# Reading an antibody interface with an MTH1187 family protein

Our target is an MTH1187 family thiamine-binding protein from an uncultured Bacteroides species.

Target sequence: MSVIMEFAIFPIDKGEHVSQYVKKVVEMIDTLPCKSQLTPMGTIVECDTMDECLAVISKANAILEQDAERVYCTATFDNKPGKKDQMEHKIKAVRGE

Starting antibody Fv, with heavy chain (HC) and light chain (LC) each numbered sequentially: VH: EVQLVESGGGLVQPGGSLRLSCAASGYTISDANMHWVRQAPGKGLEWIGGIFRILGETIFSPKFKGRFTISADTSKNTAYLQMNSLRAEDTAVYYCARDKSKGKFDYWGQGTLVTVSS VL: DIQMTQSPSSLSASVGDRVTITCRASSSDPLLAVHWYQQKPGKAPKLLIYSNDNLESGVPSRFSGSRSGTDFTLTISSLQPEDFATYYCQQANTPLTFGQGTKVEIK

The two are predicted to dock like this:
């Protein structure tokens, strides 16, 4: 099973200091066994299950809650049961590869 | 081409202090996390702590918090482990290790021996 | 803190044997990553496998890793003379922790 999540999460009470908190989230995601890709608008993660994707969000939120009064999060999911490596496949399909 | 070289080990009395150095070459130390790991004679590996490139934050194993500190000097491309209030059980080989990603240690120094004895 | 209980503590094997080493995590976190290292006497550890099942560059394909539940496994499919060493697992959540090690000896 492959679930691709694109999500963005950040504190909304930190003004110009948002990037340092986002960097902490990116560092945490980097330690996970999931495939991930940082984008200008957020992070793409491919997990085996929906529950794993939700766990990524939960871990990210926990990091930000330590110092933020309010955290904003959006997430979009594409779930294709029984398929793998869908991030790379979708990129190749768009490019006609 | 990446090398890490520890130095500053030696004999020290209980209650003493010692500063270890980890000189890096082949990369810029601010581009990766740096960790300290020790190994007592005949024993396993023990993580001490690390300095993380994000914000220069240091994180320690609870066992060492308060006695040891980690720092880096980017102008010298060198990380440091300051050890205070040393005891006999701190006798070990001390390694520095690079973590460029994933919390995995892809390069290690040769280690420096610290002996805490009267 | 996550503890890694590594087994066996030692084993004796012959060249050509299939060797399996297991680390059990105290955490059921499905996103836990575990790395594997080889250490020879008087030398620093060397990374073999990262993030459970990825082979580090330059490491022979006879080494592999896997995860099942809370059990993480290093496998050497056909033991070679240069593989007699001590092996450690390490989990990647701070505070980082190592297993106690497994010494693989010549039978």
């Amino acid at each position: 099973m492959s679930v691709i999540m694109e999500f963005a999460i950040f504190p909304i009470d930190k003004g110009e200091h948002v990037s340092q908190y986002v960097k902490k989230v990116v560092e945490m995601i980097d330690t996970l066994p999931c495939k991930s890709q940082l984008t200008p608008m957020g992070t793409i993660v491919e997990c085996d299950t929906m529950d794993e994707c939700l766990a990524v969000i939960s871990k990210a939120n926990a990091i930000l809650e330590q110092d933020a009064e309010r955290v904003y999060c959006t997430a979009t999911f594409d779930n294709k049961p029984g398929k793998k490596d869908q991030m790379e496949h979708k990129i190749k399909a768009v490019r006609g590869e | 081409e990446v090398q890490l070289v520890e130095s500053g080990g030696g004999l020290v009395q209980p209650g003493g202090s010692l500063r270890l150095s980890c000189a890096a070459s082949g990369y810029t130390i601010s581009d990766a996390n740096m960790h300290w790991v020790r190994q007592a004679p005949g024993k396993g590996l023990e993580w001490i702590g690390g300095i993380f490139r994000i914000l220069g934050e240091t994180i320690f194993s609870p066992k060492f918090k308060g006695r040891f500190t980690i720092s880096a000097d980017t102008s010298k491309n060198t990380a440091y482990l300051q050890m205070n209030s040393l005891r006999a059980e701190d006798t070990a080989v001390y390694y520095c290790a690079r973590d460029k990603s994933k919390g995995k240690f892809d390069y290690w120094g040769q280690g420096t021996l610290v002996t805490v004895s009267s | 803190d996550i503890q890694m209980t590594q087994s066996p503590s030692s084993l004796s094997a012959s060249v050509g044997d299939r060797v399996t080493i297991t680390c059990r995590a105290s955490s059921s976190d499905p996103l836990l990553a575990v790395h594997w290292y080889q250490q020879k006497p008087g030398k620093a550890p060397k990374l073999l496998i990262y993030s459970n099942d990825n082979l580090e560059s330059g490491v022979p394909s006879r080494f592999s890793g896997s995860r099942s539940g809370t059990d993480f496994t290093l496998t050497i499919s056909s033991l070679q003379p240069e593989d007699f060493a001590t092996y450690y697992c390490q989990q990647a959540n701070t505070p980082l922790t190592f297993g106690q090690g497994t010494k693989v000896e010549i039978k």

Every structure and binding outcome we discuss comes from computation, not measurement.

## LC S51T and LC A92V

We begin with two mutations. LC S51 rests on target P33, while LC A92 grazes target T31.

This mutant is a far poorer predicted binder than the starting design, which remains our incumbent. The threonine keeps P33 and the valine brushes T31 and P33, but the whole pose shifts. Added bulk may crowd this target loop, though we cannot say which mutation is responsible.

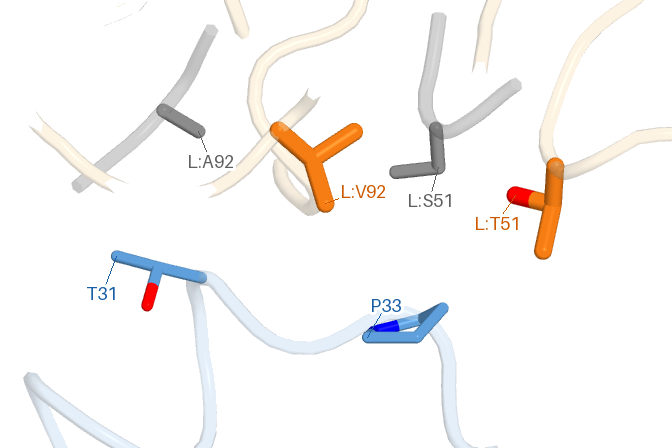
LC S51T and A92V near target T31 and P33, with old side chains gray, new ones orange and target residues blue. These views use one predicted model apiece and draw its polar contacts as dashes; the description keeps to bonds found in a majority of the models.

## HC I54R and HC S101G

Over on the heavy chain, HC I54 lies against target K23, K24 and E27, and HC S101 just reaches target D30.

The pair gives a poorer predicted binder. Arginine meets V26 and E27 but leaves both lysines, and glycine still skims D30. A positive side chain may sit badly near those lysines.

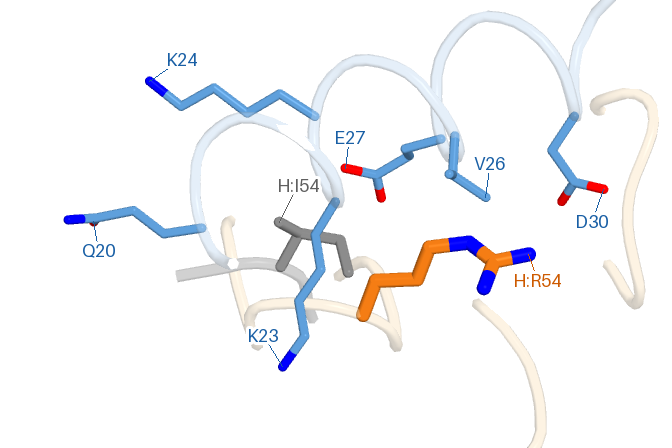
HC I54R beside target K23, K24, V26 and E27.

## HC I54Y and LC S51D

Now the same isoleucine becomes tyrosine, and the serine on target P33 becomes aspartate.

Again we have a poorer predicted binder. Aspartate stays on P33, and tyrosine trades the lysines for V26, just as arginine did. Since tyrosine is neutral, size may explain both results better than charge, although neither mutation comes alone.

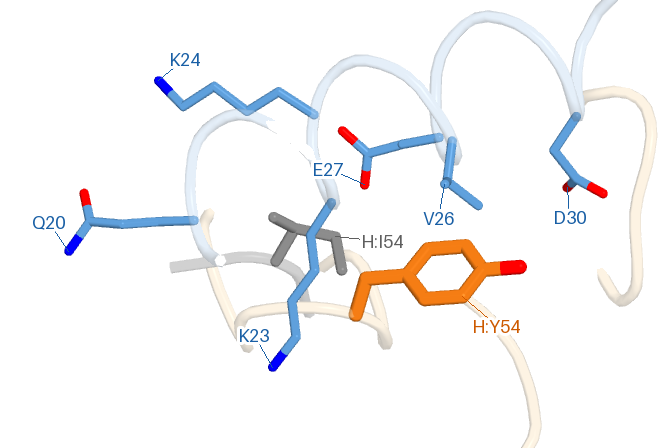
HC I54Y beside target K23, K24, V26 and E27.

## HC F52I, HC L55F and HC G103Q

HC F52 lightly touches target E27, HC L55 leans on target Q20 and K24, and HC G103 grazes target T31.

The mutant is about as good a predicted binder as the incumbent, which stays. Isoleucine settles on E27 and glutamine on T31, while the new phenylalanine finds no lasting contact. Gains and losses may simply cancel.

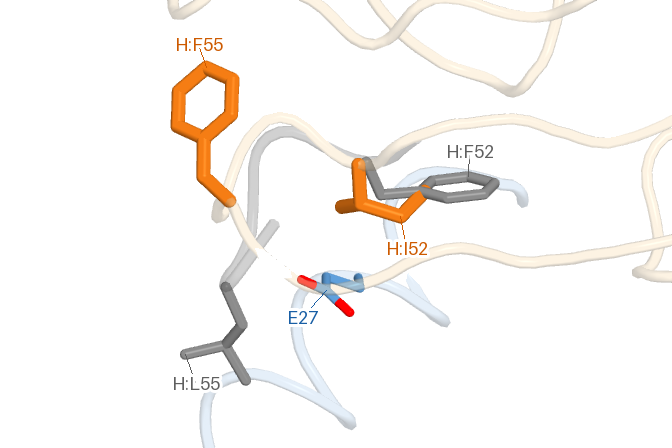
HC L55F and F52I near target E27, with the old binder laid onto the new pose.

## LC L31D and LC S51V

Consider LC L31, which nestles among target L32, E52, A55, V56 and K59. It changes together with LC S51, the neighbor of target P33.

The result is a much poorer predicted binder, with no reliable placement on the target. Aspartate is probably costly to bury in a largely nonpolar patch beside E52, though the valine may contribute too.

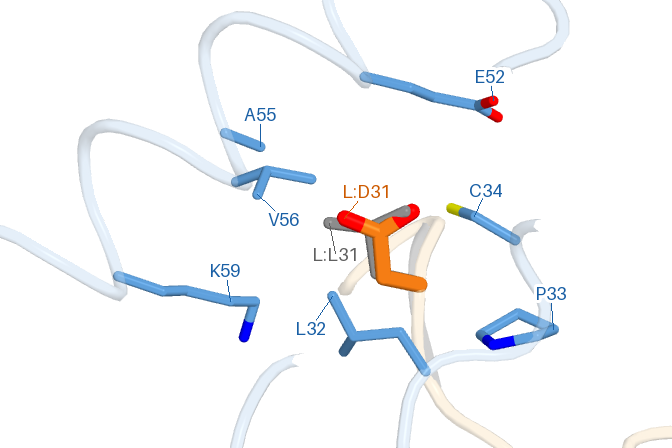
LC L31D among target L32, E52, A55, V56 and K59, with the mutant laid onto the earlier pose.

## LC L32D

One position along, LC L32 makes only glancing contact with target P33.

Changing it alone yields a far poorer predicted binder that cannot be placed with confidence. So faint a contact hardly explains this. Perhaps the leucine supports its own loop, or a charge is unwelcome here.

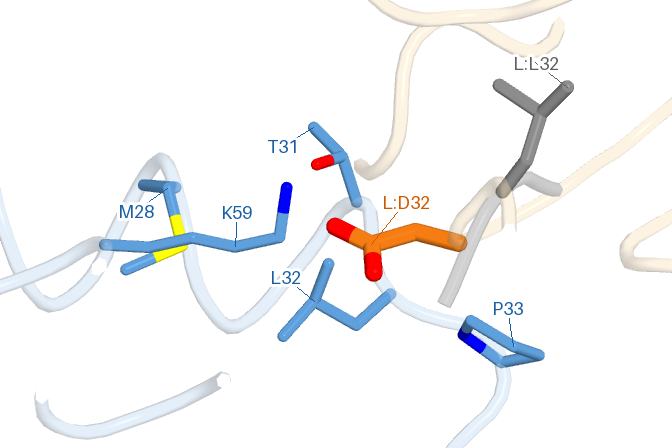
LC L32D near target T31, L32 and P33, with the mutant laid onto the earlier pose.

## HC G103R and LC L31I

We return to the glycine grazing target T31, and to the leucine in the patch around target L32 and V56.

This mutant is a better predicted binder and becomes the incumbent. Arginine lies against T31, while isoleucine keeps the leucine's partners and adds C34. Either could outweigh the packing lost at HC I54, HC L55 and LC P30.

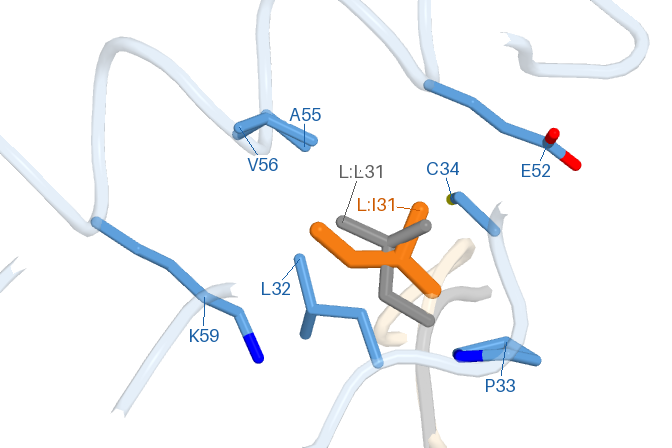
LC L31I among target L32, C34, E52, A55, V56 and K59.

## HC I54L, LC I31L and LC N93S

In this incumbent, HC I54 rests on target K23, LC I31 fills the nonpolar patch, and LC N93 hydrogen-bonds to target K59.

Here is a better predicted binder again, so all three mutations go forward. HC L54 only brushes K23, V26 and E27, the restored LC L31 gives up C34, and the serine loses the hydrogen bond. Those contacts do not explain the gain. It may arise nearby, where HC L55 picks up K23 and HC K102 swaps a hydrogen bond to the D30 backbone for one to the C34 backbone.

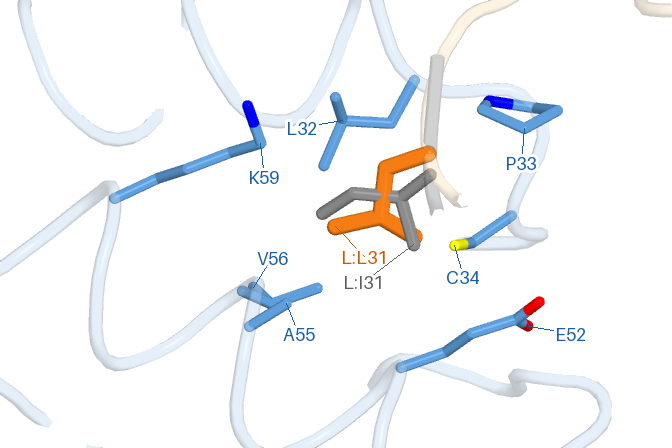
LC I31L among target L32, C34, E52, A55, V56 and K59.

## LC D29L, LC L31I and LC S51Y

LC D29 forms a salt bridge with target K59, LC L31 occupies its patch, and LC S51 sits on target P33.

Replacing all three makes a much poorer predicted binder, without a dependable pose. We have seen isoleucine tolerated at LC 31, so suspicion falls on the missing salt bridge or the bulky tyrosine.

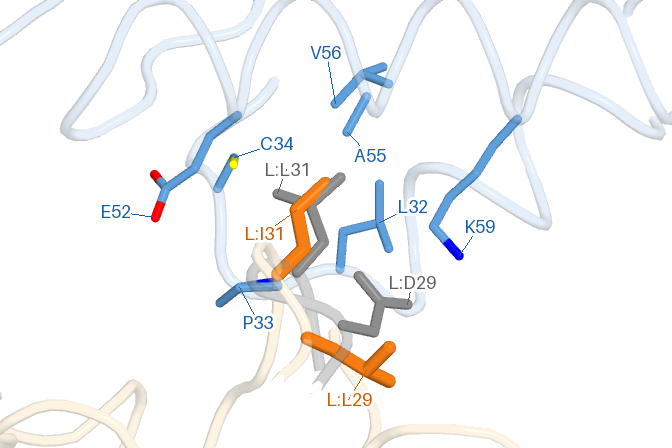
LC L31I and D29L near target L32, E52, V56 and K59.

## LC P30K and LC N52S

Both residues are peripheral: LC P30 skims target E52, and LC N52 skims target P33.

The mutant is a comparable predicted binder, and we keep the incumbent. Lysine forms no salt bridge with E52, and serine has no steady partner, so the interface apparently changes little.

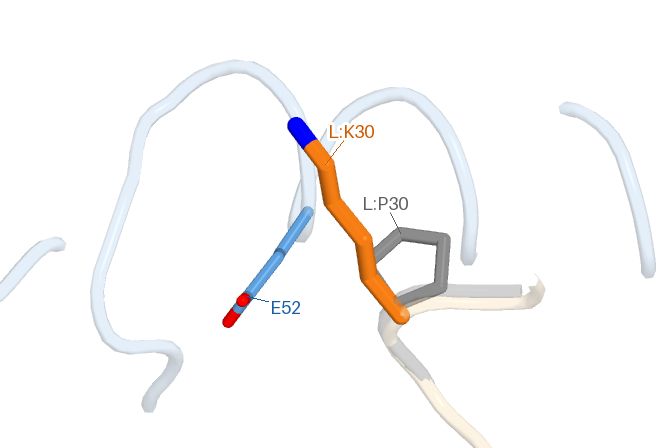
LC P30K beside target E52.

## LC L32I

We revisit the leucine that just reaches target P33.

With isoleucine, the design is neither a better nor a poorer predicted binder, and the incumbent stands. The faint contact persists. Set beside the aspartate result, this suggests that nonpolar character matters more here than exact shape.

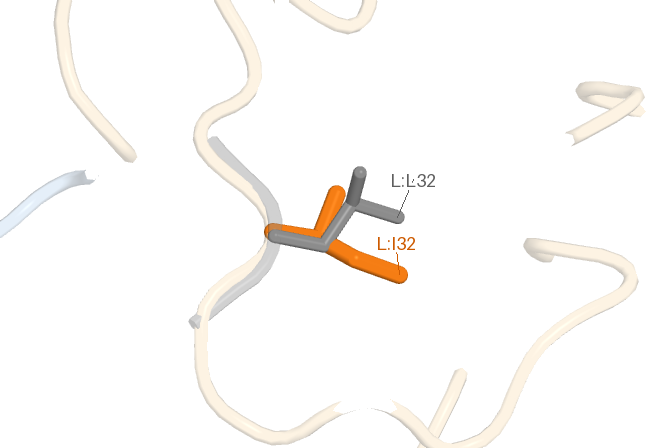
LC L32I, with no target residue close enough to draw.

## HC R103S and LC S51R

Next we change HC R103, which lies on target T31, along with LC S51 on target P33.

A far poorer predicted binder results, and its pose is uncertain. Lost packing on T31 and crowding at P33 are both plausible causes.

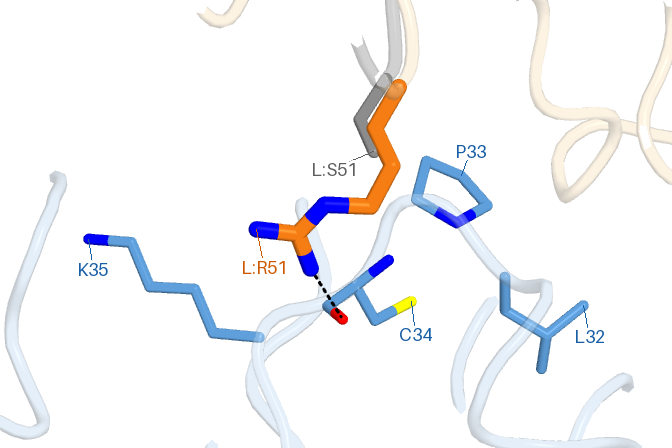
LC S51R beside target L32, P33, C34 and K35.

## LC L31V and LC S51W

Here the leucine against target L32 and V56 shrinks, while the serine against target P33 grows.

This too is a much poorer predicted binder, with no trustworthy pose. Valine may underfill the patch, and tryptophan may not fit beside the proline.

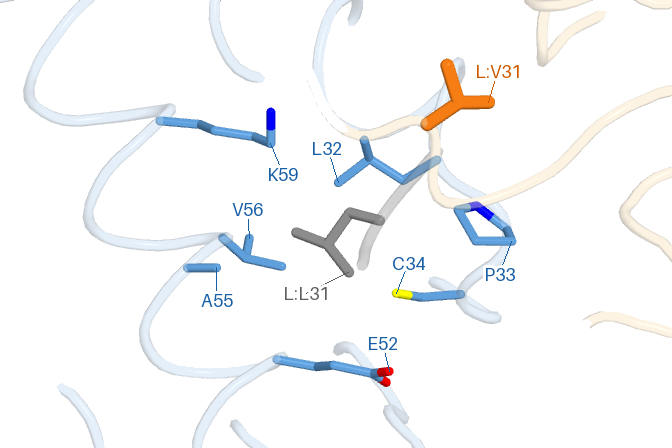
LC L31V among target L32, E52, A55, V56 and K59, with the mutant laid onto the earlier pose.

## LC P30M

Back to LC P30, with its marginal touch on target E52.

Methionine makes a better predicted binder, our new incumbent. It spreads across target D51, E52 and A55, and as the only mutation it earns the credit. Its flexible, nonpolar side chain probably extends the packing around LC L31, which the similarly long but charged lysine did not do.

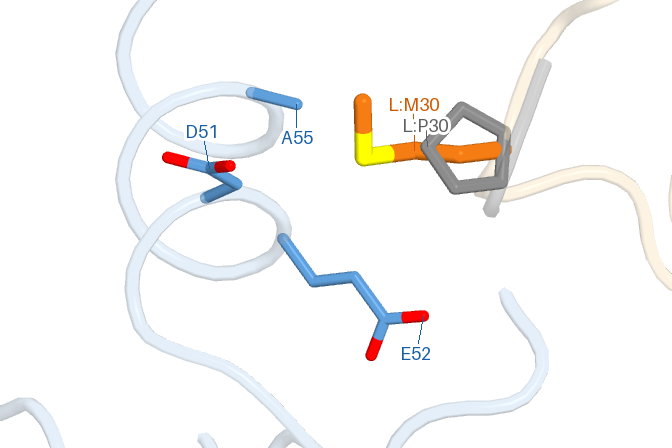
LC P30M beside target D51, E52 and A55.

## LC A33K

LC A33 presses its methyl group against target P33.

The lysine mutant is a far poorer predicted binder. It keeps P33 and even forms salt bridges with target D48 and E52, but the pose moves. HC F52 leaves E27, and HC L54 and L55 leave K23. The new charge pairs seem to come at the expense of the heavy chain's fit.

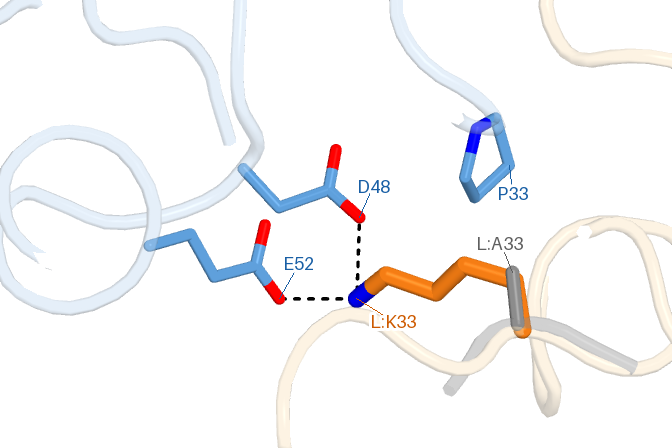
LC A33K near target P33, D48 and E52, with the old binder laid onto the new pose.

## HC R103Y and LC L31H

By now HC R103 both rests on target T31 and forms a salt bridge with target E27. LC L31 holds its usual patch.

Together these mutations give a much poorer predicted binder. Tyrosine keeps T31 but loses the salt bridge. Histidine hydrogen-bonds to the E52 backbone but lets go of A55, and packing by HC L54 and L55 thins. The lost charge pair and the polar ring may both hurt.

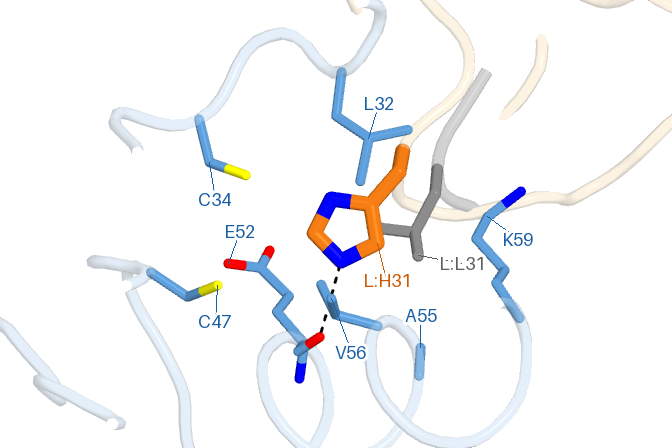
LC L31H among target L32, E52, A55, V56 and K59.

## What this target asks of a binder

The best design overall carries HC I54L, HC G103R, LC P30M and LC N93S. It is a far better predicted binder than the start, with a confidently modelled interface.

Its sequence: VH: EVQLVESGGGLVQPGGSLRLSCAASGYTISDANMHWVRQAPGKGLEWIGGIFRLLGETIFSPKFKGRFTISADTSKNTAYLQMNSLRAEDTAVYYCARDKSKRKFDYWGQGTLVTVSS VL: DIQMTQSPSSLSASVGDRVTITCRASSSDMLLAVHWYQQKPGKAPKLLIYSNDNLESGVPSRFSGSRSGTDFTLTISSLQPEDFATYYCQQASTPLTFGQGTKVEIK

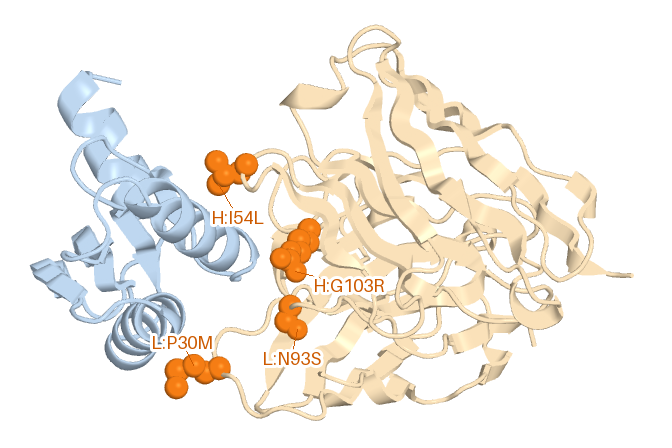
The final complex, with the target pale blue, the binder pale orange and side chains that differ from the start as orange spheres.

On the light chain, the predictions favor leucine, or perhaps isoleucine, at LC 31 in the patch around target L32, A55 and V56. Beside it, they favor methionine at LC 30, and LC D29 stays paired with target K59. LC 32 does best when nonpolar.

On the heavy chain, they favor aliphatic residues at HC 54 and 55 along the target helix bearing K23 and E27. HC K102 hydrogen-bonds to the target backbone at L32 and C34, and HC R103 reaches both E27 and T31.

Around target P33, they favor staying small, with LC A33 and LC S51. Every replacement of that serine appears in a poorer predicted binder, though always with another mutation. Avoid bulk there, polar side chains at LC 31, aspartate at LC 32, and new salt bridges that come with a displaced pose.